The surface this binder covers is formed by a helix near the target's C-terminus, a second helix, and neighboring loops and strands, where aromatic side chains lie among charged ones. The target is a deoxynucleoside kinase domain-containing protein from Endopterygota, and the binder is a 94-residue minibinder.

The target's sequence is: MASNVKIKKYAAGSPFTVLIEGNIGSGKTTFLNHFKQFDDHVCLITEPVDKWRNIQSYNLLNLMYSNPEKWAMPFQSYVSLTMLQSHTMQTDKPVKLMERSLYSSKYCFVENLYRSKAMEPAMYHVLQEWFKFIEESIRIRTDLIVYLRTSPDVVYKRIQRRARPEETCIPLNYLKELHDLHENWLIENQGYNSKVIVLNANLDLTHIGTEYKRTEKHIINAAFTPQISQPVLVSPTKRGSLED

The starting binder is: SSELVEKIKKAKSLDELIDVLFEDDLGIKLARIIFNVYHDLRRQRYEDGDDDDDDGGSFSEEEVRDQLDYFRSKGKINISDEQFEIAVLIGQKI

Every structure and binding effect here comes from computed models of the complex, and none is measured. Each candidate is made from, and compared with, the best design so far, called the parent. Mutations always refer to the binder.

Do R32G and D55K make this binder stickier to the target? No, it is predicted to be less sticky. Glycine replaces an arginine in helix 3, and a loop charge is reversed. Glycine tends to loosen helices, but neither design has a reliable pose, so the cause stays open.

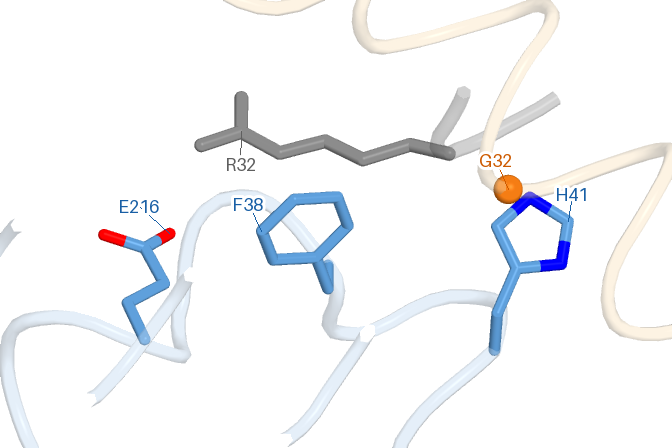
R32G is shown with the old side chain in gray, the new in orange, and target F38, H41 and E216 in blue. Here and below, any dashes link polar atoms that lie close in one sampled model; the text counts only contacts that most of the models share.

How would A31K change the binder's engagement with the target? It weakens predicted engagement. A long, charged side chain replaces a small one in helix 3, but the binder's placement is too uncertain to explain the loss.

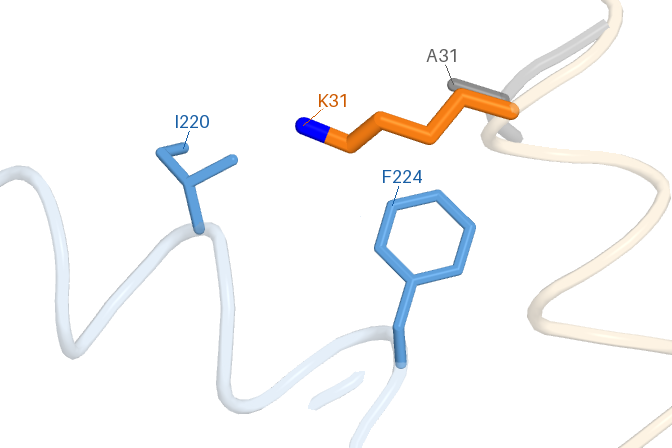
A31K is shown with target I220 and F224, the old binder overlaid on the new pose.

Can you say whether F35I hurts or helps binding? Neither, in the model. Trading a ring for a branched aliphatic side chain in helix 3 leaves the pose unresolved, and the starting design remains the parent.

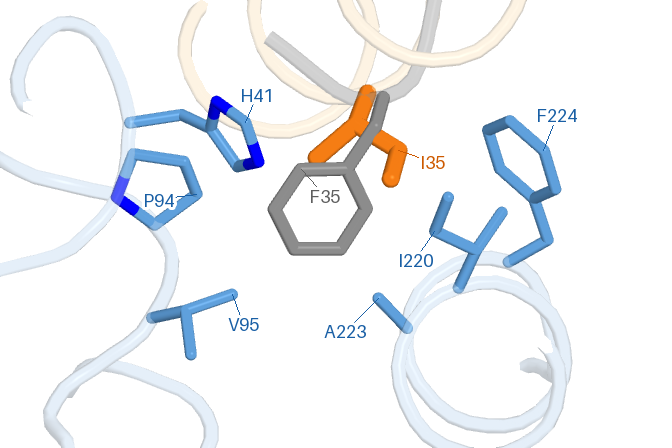
F35I is shown with target P94, A223 and F224.

In what direction, if any, would L14F move binding? Downward, by prediction. This helix 2 residue becomes bulkier, though there are no trustworthy contacts to interpret.

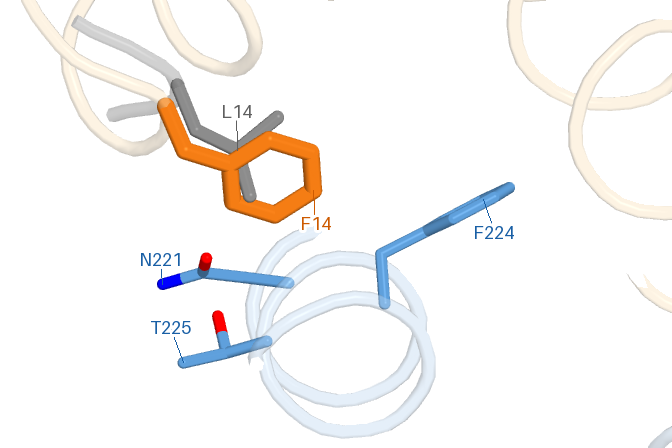
L14F is shown with target N221, F224 and T225.

Does I94E make the binder stickier? No, it is expected to be less sticky. The binder's last residue turns from hydrophobic to acidic, but with no dependable pose, the reason is unclear.

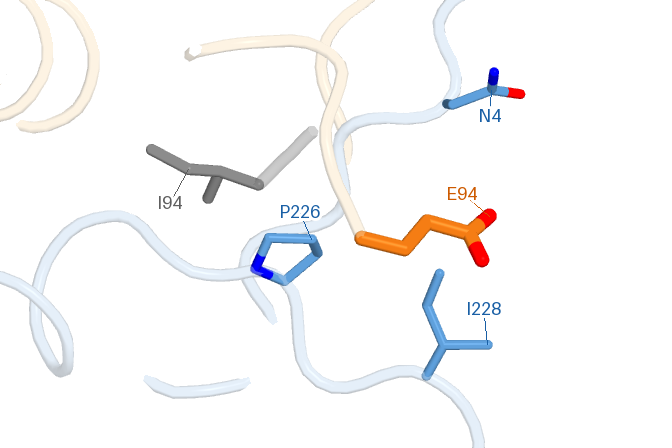
I94E is shown with target N4, P226 and I228, the old binder overlaid on the new pose.

How would F35L with E62K change engagement? The pair greatly strengthens predicted engagement, and a defined pose emerges. Binder L35, in helix 3, rests against target P94, A223 and F224, a nonpolar patch suited to leucine. Binder K62, in helix 4, makes no lasting target contact. Since isoleucine brings no gain at position 35, shape may matter there, but neither mutation is tested alone. Both pass into the new parent.

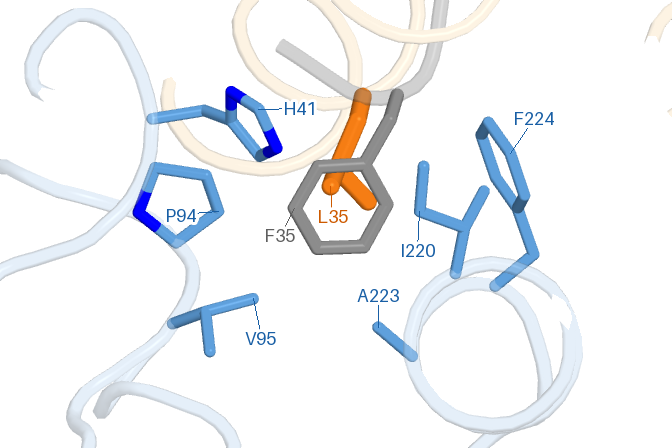
F35L is shown with target P94, A223 and F224.

Does Y38R hurt or help? It hurts predicted binding. Both side chains reach from helix 3 to target F224, but binder R42 loses its hydrogen bonds to the backbone of target A223 and F224, and binder D55 leaves target A12. A new positive charge one turn from binder R42 may push it aside.

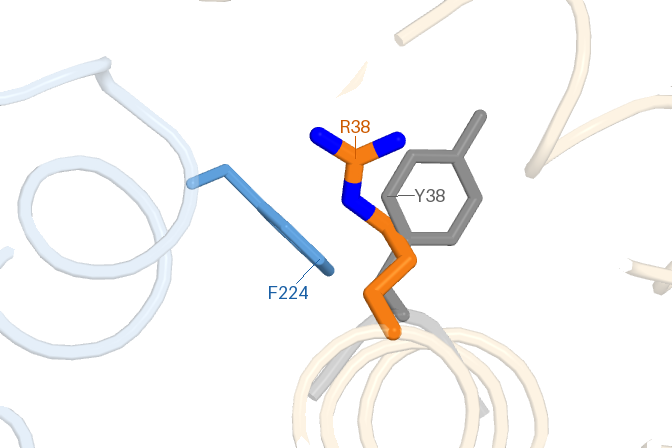
Y38R is shown with target F224.

Which way, if any, would L14F with D54E move binding? Sharply downward, in the model. Binder position 14 still meets target N221 and F224, while loop position 54 holds no stable contact either way. Elsewhere, binder I18, R43 and D55 lose their respective contacts with target F224, D92 and A12. The larger ring may disturb the fit, consistent with L14F alone, although D54E could contribute.

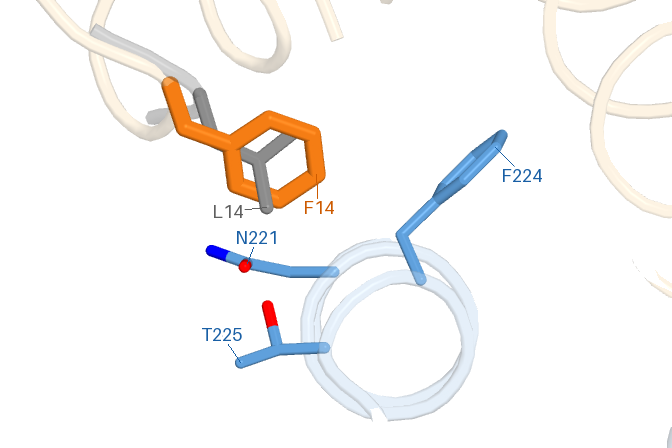
L14F is shown with target N221, F224 and T225.

Does R32Y make the binder stickier? Yes, it is predicted to be far stickier. The helix 3 arginine lies against target F38 and H41 and forms a salt bridge with target E216. Tyrosine keeps those partners, now hydrogen bonding to E216, and also reaches target V42 and I220. Its ring probably fills this partly hydrophobic site better while its hydroxyl satisfies the acid. Binder I28 gains contact with target F38, and binder N36 bonds to target H41, although binder Y38 and H39 let go of target F224 and K93, respectively. This candidate becomes the parent.

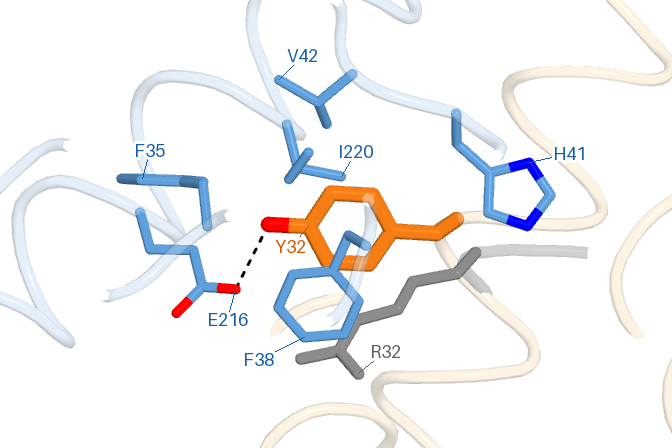
R32Y is shown with target F38, H41, V42, E216 and I220.

How would R43N change engagement? It leaves modelled engagement about unchanged, so the parent stays. This helix 3 position still touches target G13 but loses its salt bridge to target D92, and binder H39 loses its hydrogen bond to that residue's backbone. These polar links appear dispensable.

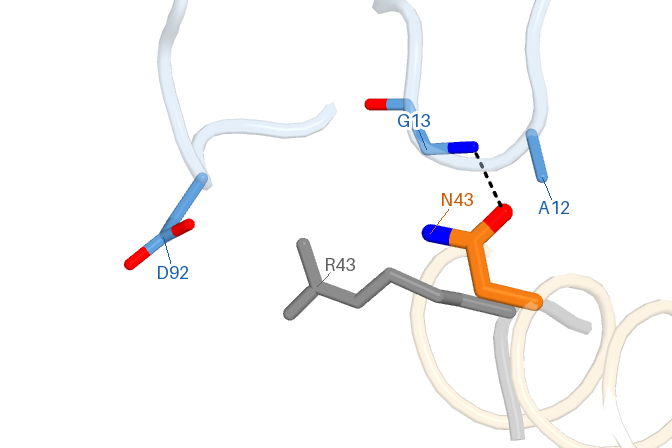
R43N is shown with target A12, G13 and D92.

Would N36Q with Q83E hurt or help? Neither, by prediction, and the pair is not kept. In helix 3, glutamine preserves the hydrogen bond to target H41 and the packing against target H41 and P94, while its backbone partner switches from target D40 to D92. Either amide seems to serve. Binder position 83, in helix 5, has no persistent contact before or after.

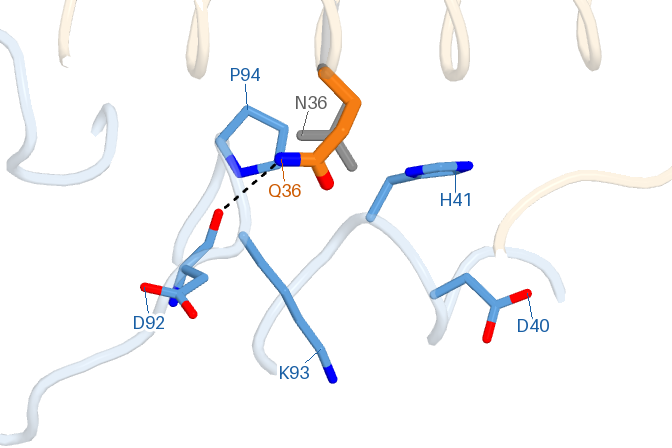
N36Q is shown with target D40, H41, D92 and P94.

In what direction would F22V with R43F move binding? Predicted binding stays about level, and the parent stands. In helix 2, valine keeps target K213 and K217 but no longer reaches E216 and I220. Binder F43 retains target G13 and trades the salt bridge with target D92 for contact with target A12. Binder I18, I28 and I33 pick up target I220, E216 and H41, respectively, which may offset the losses.

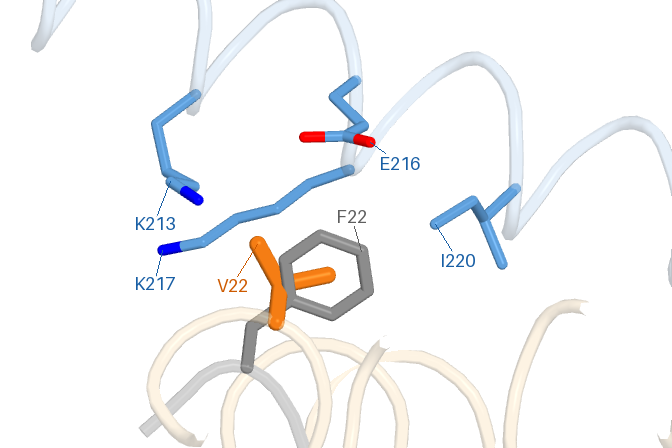
F22V is shown with target K213, E216, K217 and I220.

Does D19P make the binder stickier? No, it is computed to be about equally sticky and is not carried forward. A salt bridge from helix 2 to target K217 shrinks to a glancing contact, suggesting that this charge pair adds little.

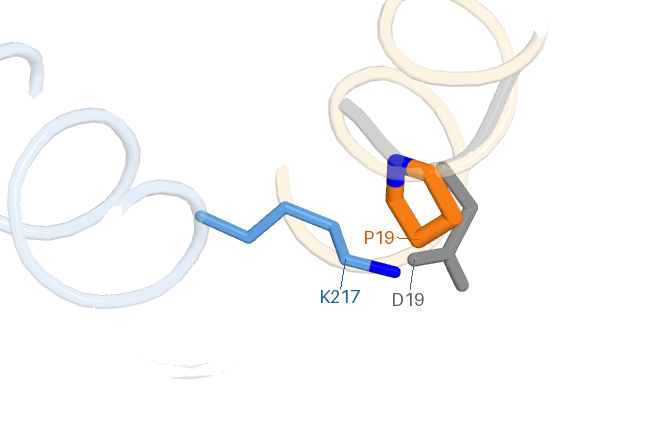
D19P is shown with target K217.

How would L14F with Y32R change engagement? Together they greatly weaken predicted engagement. Binder position 14 keeps target N221 and F224. Binder R32 regains the salt bridge with target E216 but gives up target V42 and I220, and the neighboring contacts gained with tyrosine disappear. Undoing R32Y probably explains much of the drop, and L14F may add to it.

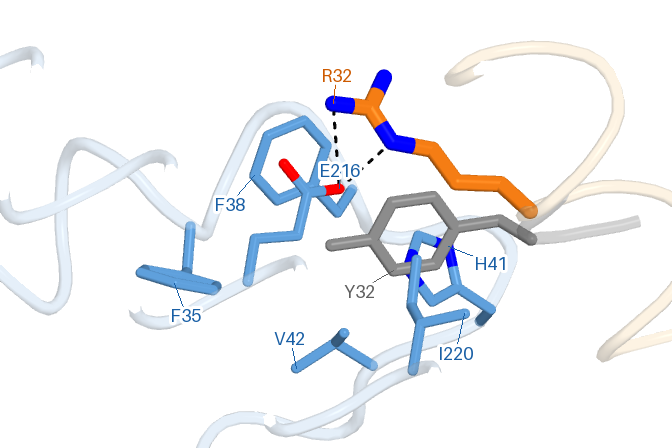
Y32R is shown with target F38, H41, V42, E216 and I220.

Can you say whether Y32G hurts or helps? It hurts predicted binding badly. Tyrosine's broad packing and hydrogen bond vanish, leaving glycine just grazing target H41. Binder N36 also loses its bond to that histidine, and binder F22 leaves target K213. An emptied site is the likely cause, perhaps compounded by a more flexible helix.

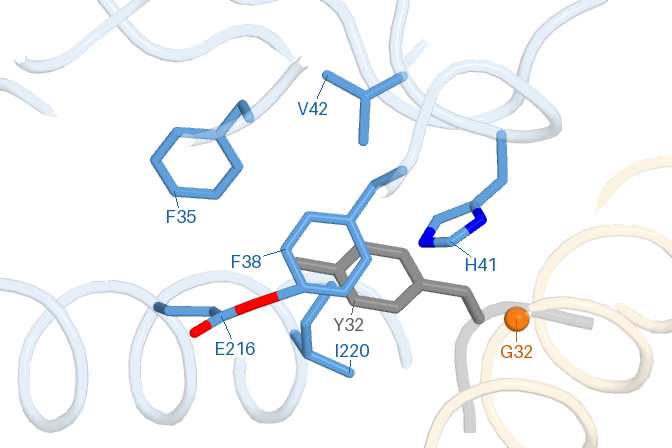
Y32G is shown with target F38, H41, V42, E216 and I220.

The best design overall carries R32Y, F35L and E62K. It has a confidently modelled interface and is predicted to bind far better than the start.

Its sequence is: SSELVEKIKKAKSLDELIDVLFEDDLGIKLAYIILNVYHDLRRQRYEDGDDDDDDGGSFSEKEVRDQLDYFRSKGKINISDEQFEIAVLIGQKI

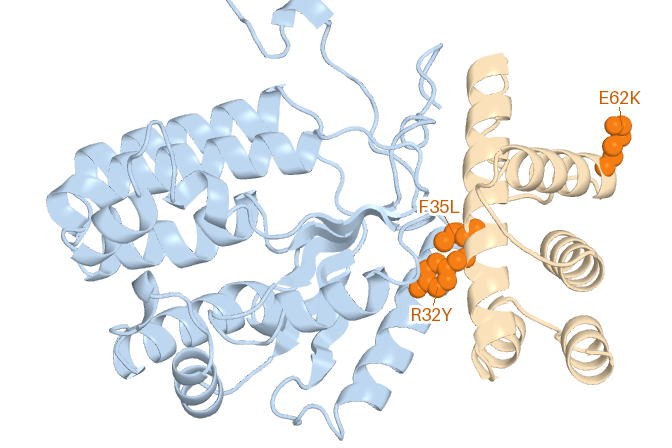
The final complex is shown with the target in pale blue, the binder in pale orange, and side chains that differ from the start as orange spheres.

Against this target, the predictions favor well-fitted packing from binder helices 2 and 3. The clearest preference is tyrosine at position 32, with a ring for target F38, H41, V42 and I220 and a hydroxyl for target E216. Leucine at position 35 covers target P94, A223 and F224, though its benefit is seen only alongside E62K. Hydrophobic binder residues L14, I18, I34 and I94 also gather around target F224, and an amide at position 36 bonds to target H41.

The models are more tolerant at binder positions 19 and 43, whose salt bridges can go, and accept valine at 22 when paired with R43F. They disfavor glycine or arginine at 32, arginine at 38 and phenylalanine at 14, and, on the weaker evidence of uncertain poses, lysine at 31 and glutamate at 94.